Q: The target is a bacterial cysteine-rich CPCC domain-containing protein: MIERTCDLCAAARLTTWYHEDTVCWVADCEICDVPMVVWRRHGTAPPASELAHMTATLERVARERFGEFWVDGHRRNIPDHWHAHGRPQGAAALSWWTRRLRR

The starting minibinder is: HRRLRRVLRRYRRIIRALYRRAGRGNREARQLYRLAEQYFDELEREINRANTRRAYRRLLSELDSSFVEFVHFFRQLQ

Where do they meet?

A: Binder helix 2 lies against target L94, W97, T98 and L101. Helix 3 also meets target W97 and reaches the target's loops (I31, C32, R76, N77, Q89) and strands (W70, R87). All structures and binding effects here are computed, not measured.

Q: In the first round, rate Y39F. Binder Y39, in helix 2, rests against target W97 and L101.

A: Beneficial, by prediction, so it becomes the reference, the best design so far, on which the next round builds. Phenylalanine keeps both contacts, and this nonpolar patch probably prefers a ring without a hydroxyl.

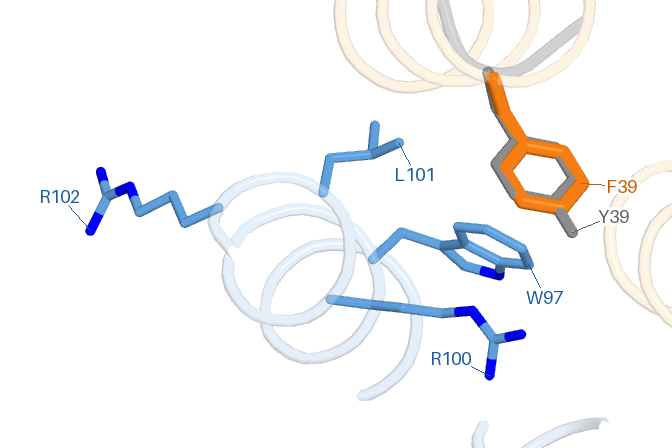
Y39F beside target W97, R100, L101 and R102, with the old side chain gray, the new orange and the target blue. These views use one predicted model apiece and draw its polar contacts as dashes; the text follows the consensus of the predictions, so the two can differ.

Q: Binder S66, in helix 3, touches target W97. Does S66A make a better binder?

A: Yes, it is predicted to, and it joins the reference. Alanine still touches W97, whose indole ring likely suits a methyl better than a partly buried hydroxyl.

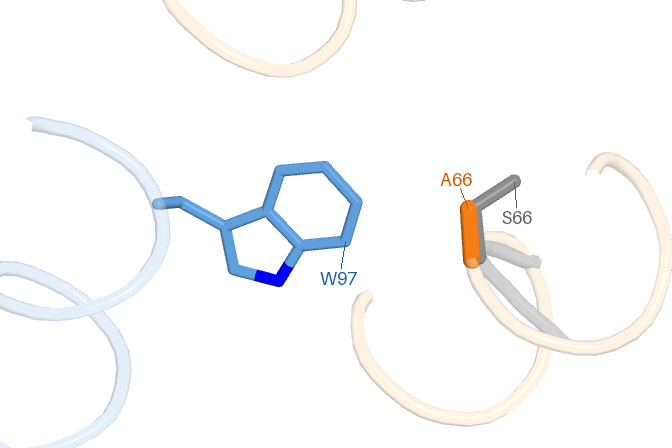
S66A beside target W97.

Q: What is your estimate for Q38E/E62H/E69Q/Q76N? Binder Q38 hydrogen-bonds to target L101's backbone, E62 touches target I31, E69 bonds with target R87 and W97, and Q76 grazes target Q89.

A: Binding weakens, by this estimate. Binder Q69 keeps the W97 hydrogen bond but loses the R87 salt bridge. Binder E38 loses its backbone bond and N76 disengages, though H62 bonds to target I31's backbone. The lost charge pair is a plausible cause, but is not isolated.

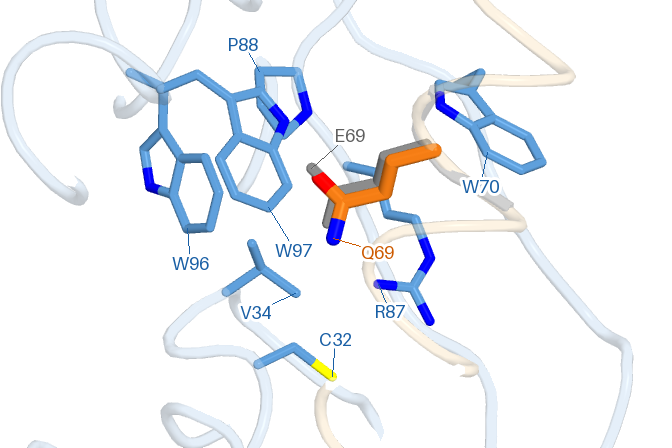
E69Q among target residues including R87 and W97.

Q: Binder L35, in helix 2, contacts target W97, T98 and L101. Does L35V compromise recognition?

A: Yes, in the model. Valine retains W97 and L101 but seems too short to reach T98.

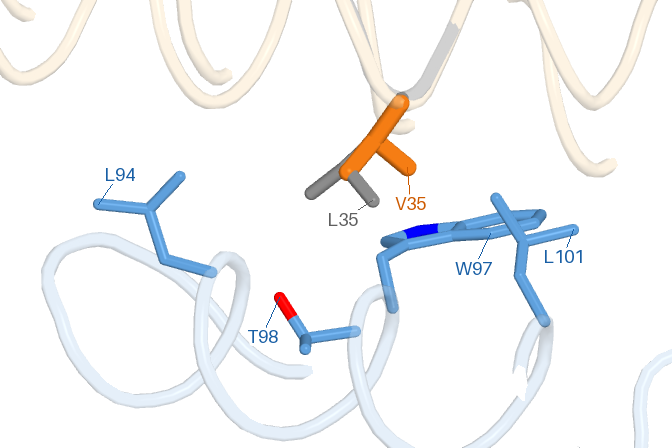
L35V beside target L94, W97, T98 and L101.

Q: Rate Q38F/E62V/S65N/E69Q. The old residues meet target L101, I31, C32 and the R87–W97 pair, respectively.

A: Very harmful, by prediction. No reliable bound arrangement emerges, so the new contacts are unknown. Removing the salt bridge while enlarging nearby binder position 65 may contribute.

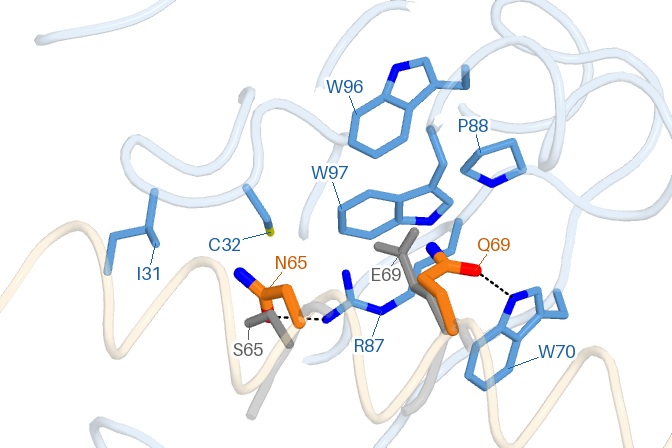
E69Q and S65N among target residues including C32, R87 and W97.

Q: Binder R10, in helix 1, has no lasting target contact. Is R10S better than the reference?

A: No, they are predicted to be on par, so the reference stands. Serine also stays off the target. A salt bridge appears between binder E62 and target R100, without evident benefit.

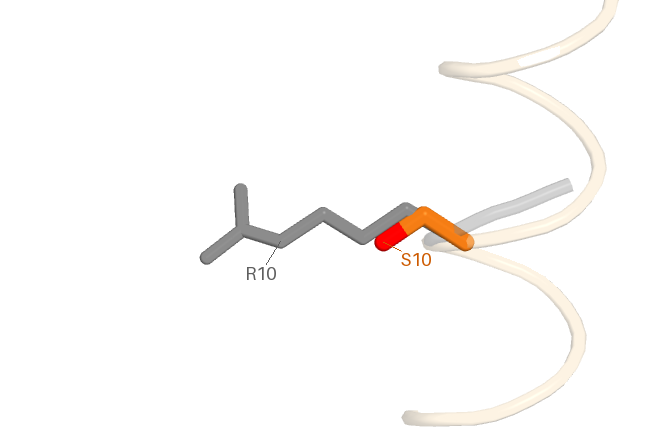
R10S, with no target residue near enough to draw.

Q: Binder E42, in helix 2, grazes target L101. Does E42Q strengthen, weaken or preserve binding?

A: Preserves it, by this estimate, and it is not kept. Glutamine brushes target L101 and R103, suggesting a peripheral position where charge matters little.

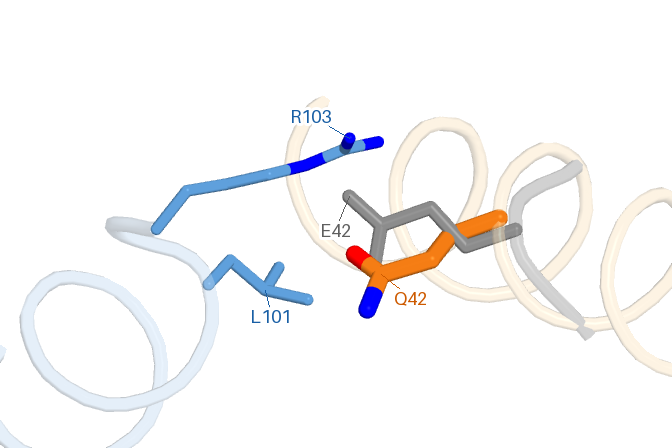
E42Q beside target L101 and R103.

Q: Does E62D/D64S/S65E/H72F compromise recognition? These helix 3 residues touch target I31, R76, C32 and W70, respectively, and H72 hydrogen-bonds to target Q89.

A: Yes, severely, by prediction, and the binder cannot be placed with confidence. Glutamate may crowd position 65, and phenylalanine cannot make histidine's hydrogen bond, but the four effects cannot be separated.

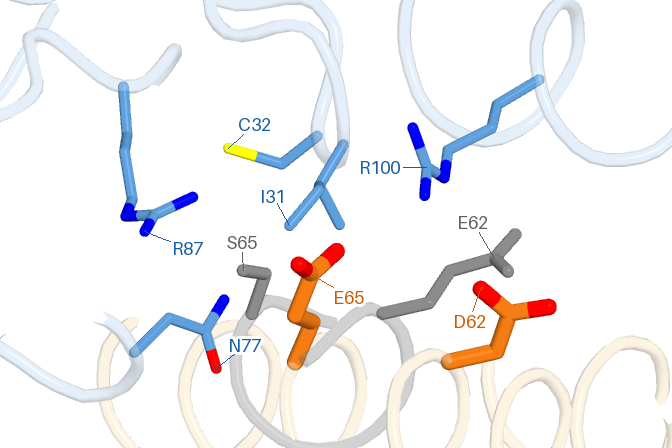
S65E and E62D beside target I31, C32, N77, R87 and R100.

Q: Rate S61A. Binder S61, in helix 3, touches target I31 and hydrogen-bonds to target N77.

A: Most likely neutral, by prediction, so the reference is unchanged. Alanine keeps the I31 contact, and the hydrogen bond appears dispensable.

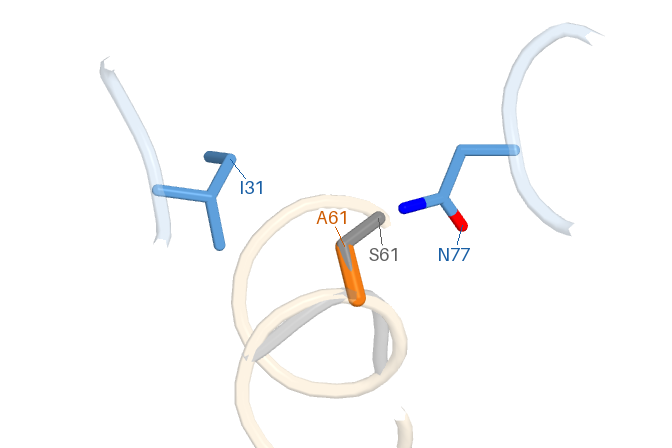
S61A beside target I31 and N77.

Q: Binder F73, in helix 3, lies against target G90 and L94. Is the F73G version a better binder?

A: No, the model puts them level, and F73 stays. Glycine makes no stable contact, but binder L35 picks up target L94, which may compensate.

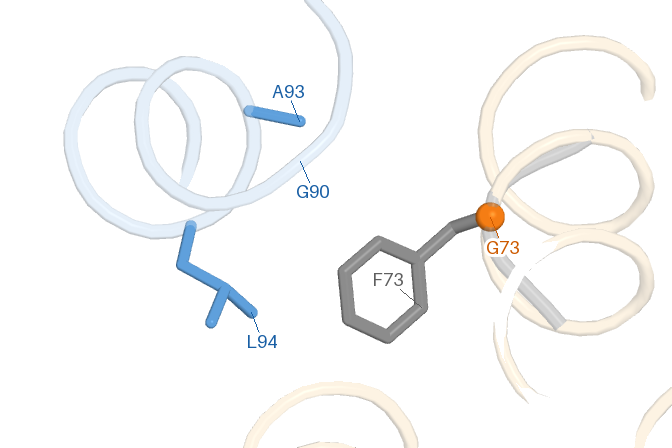
F73G beside target G90, A93 and L94.

Q: Binder N48, in helix 2, lacks a consistent target partner. What is your estimate for N48R?

A: Binding is expected to hold steady, so it is not adopted. Arginine finds no partner either, probably because the position lies outside the interface.

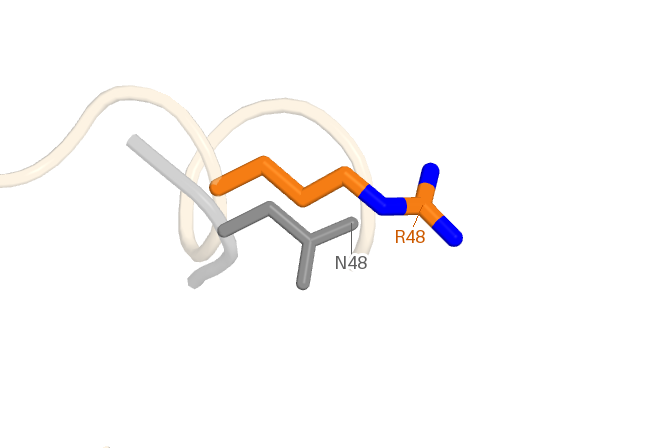
N48R, with no target residue near enough to draw.

Q: Returning to binder F73, against target G90 and L94, does F73Y compromise recognition?

A: Yes, predicted recognition suffers. Tyrosine instead meets target W70 and A93 and hydrogen-bonds to target P88's backbone. Despite new polar bonds elsewhere, binder E28, S65 and V68 lose their packing against target L94, C32 and R76. Since glycine is tolerated, the cost may come from shifting the interface to accommodate the hydroxyl.

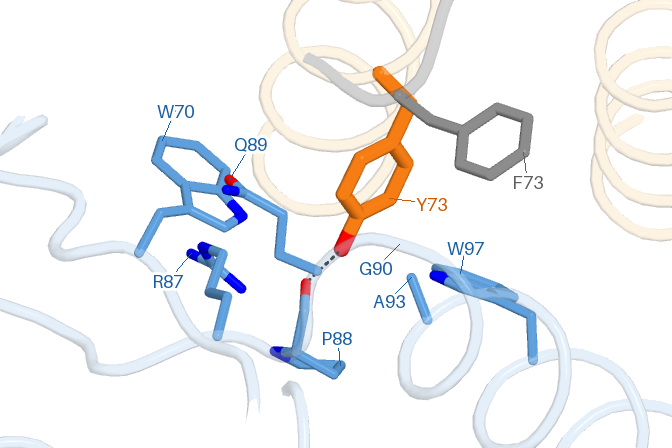
F73Y among target residues including W70, P88 and A93.

Q: Rate Q38I/E42D/S61A/V68A. Binder Q38 bonds to target L101, which E42 grazes; S61 meets target I31 and N77; V68 touches target R76 and R87.

A: Beneficial, by prediction, and all four substitutions enter the reference. Binder I38 rests on target L101 without the backbone bond, and D42 still grazes it. Binder A61 touches target I31 and N77, while A68 only brushes target W70, D72 and R76. Isoleucine against leucine is a plausible hydrophobic gain, but only S61A has a round of its own, where it is neutral.

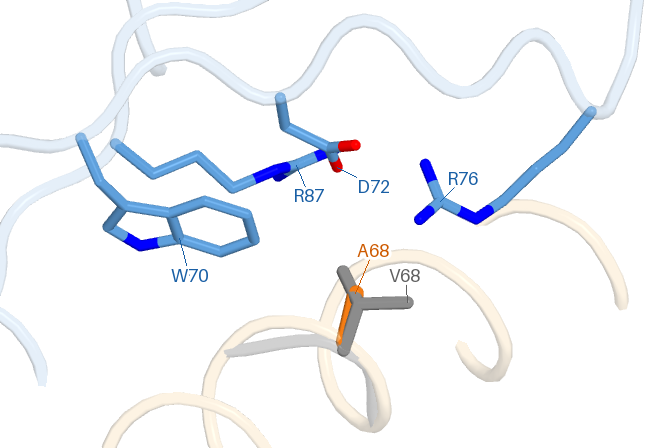
V68A beside target W70, D72, R76 and R87.

Q: Is E28M/L35I/A61Y/H72I better than this reference? Binder E28 touches target L94; L35, target W97, T98 and L101; A61, target I31 and N77; and H72, target W70 and Q89.

A: No, it is predicted to be far poorer. Binder M28 keeps target L94, I35 trades target T98 for L94, and I72 loses the bond to target Q89. Binder Y61 adds target C29, R76 and a hydrogen bond to H85, while binder D64 and S65 lose their packing. The bulky tyrosine may displace helix 3, though any of the four could contribute.

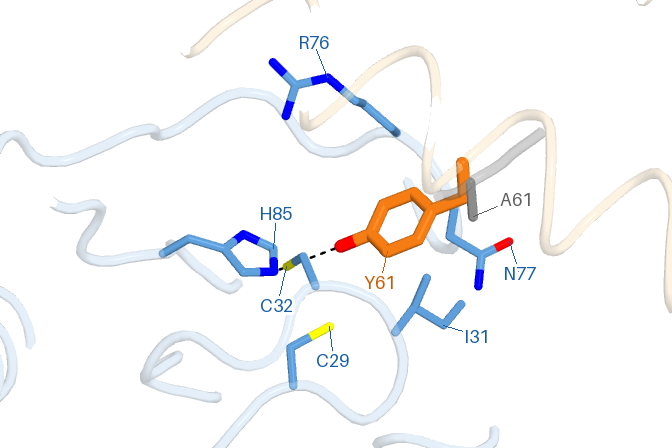
A61Y among target residues including C29, I31, R76, N77 and H85.

Q: Binder F39 rests against target W97 and L101. Does F39I strengthen, weaken or preserve binding?

A: Weakens it greatly, by this estimate. Isoleucine touches the same pair, but binder E28 and L32 lose target L94. A branched side chain probably replaces the flat ring poorly, changing how helix 2 sits.

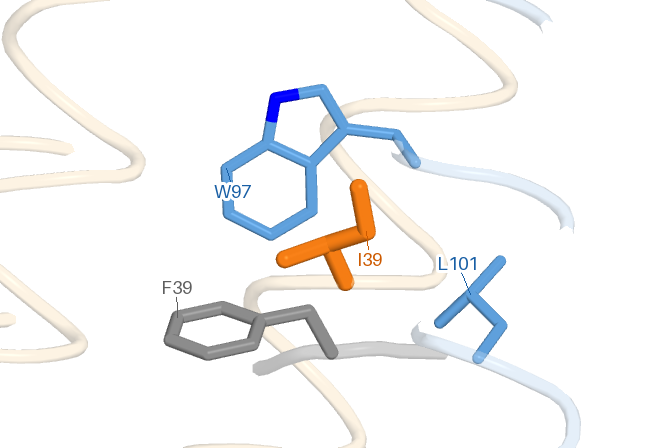
F39I beside target W97 and L101.

Q: Binder V71, in helix 3, makes no persistent target contact. Does V71A compromise recognition?

A: No, modelled recognition is unaffected, and the reference stands. Alanine makes no such contact either, which likely explains it.

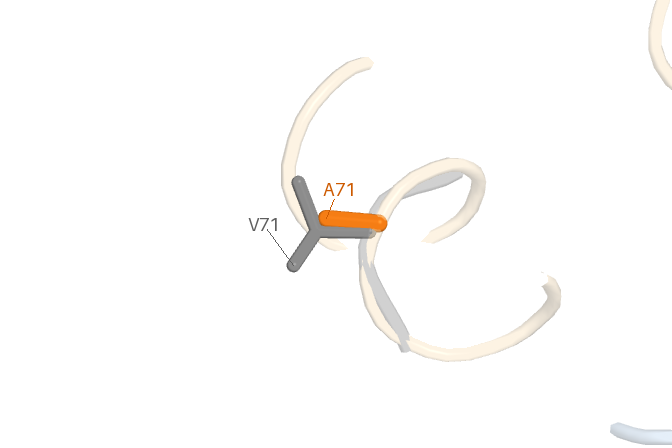
V71A, with no target residue near enough to draw.

Q: Which design is best overall?

A: The one carrying Q38I/Y39F/E42D/S61A/S66A/V68A, predicted to bind far better than the start, with a confidently modelled interface: HRRLRRVLRRYRRIIRALYRRAGRGNREARQLYRLAEIFFDDLEREINRANTRRAYRRLLAELDSAFAEFVHFFRQLQ

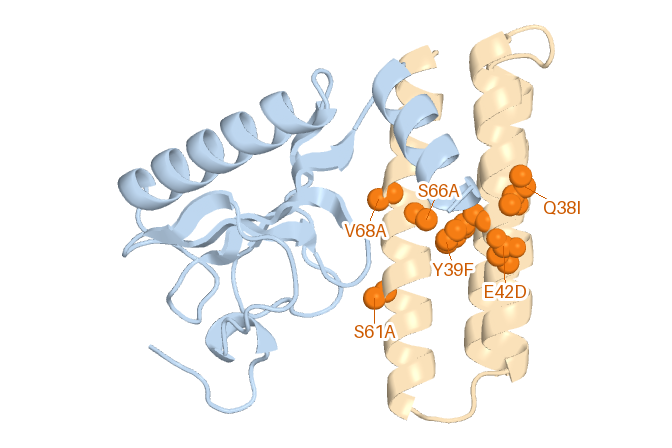
The final complex, with the target pale blue, the binder pale orange and side chains that differ from the start as orange spheres.

Q: What does this target want from a binder?

A: The predictions favor well-fitted nonpolar side chains around target W97 and L101: phenylalanine at binder position 39, alanine at 66 and leucine at 35, which also reaches target T98. Binder I38, D42, A61 and A68 are favored as a group.

Along helix 3, they favor keeping E69 paired with target R87 and W97, H72 bonded to target Q89, and small residues at 61 and 65, though that evidence comes mostly from combined substitutions. Binder positions 10, 48 and 71 seem to matter little.

They disfavor valine at 35, tyrosine at 73 and especially isoleucine at 39. Extra hydrogen bonds or salt bridges do not reliably improve predicted binding, particularly when existing packing is lost.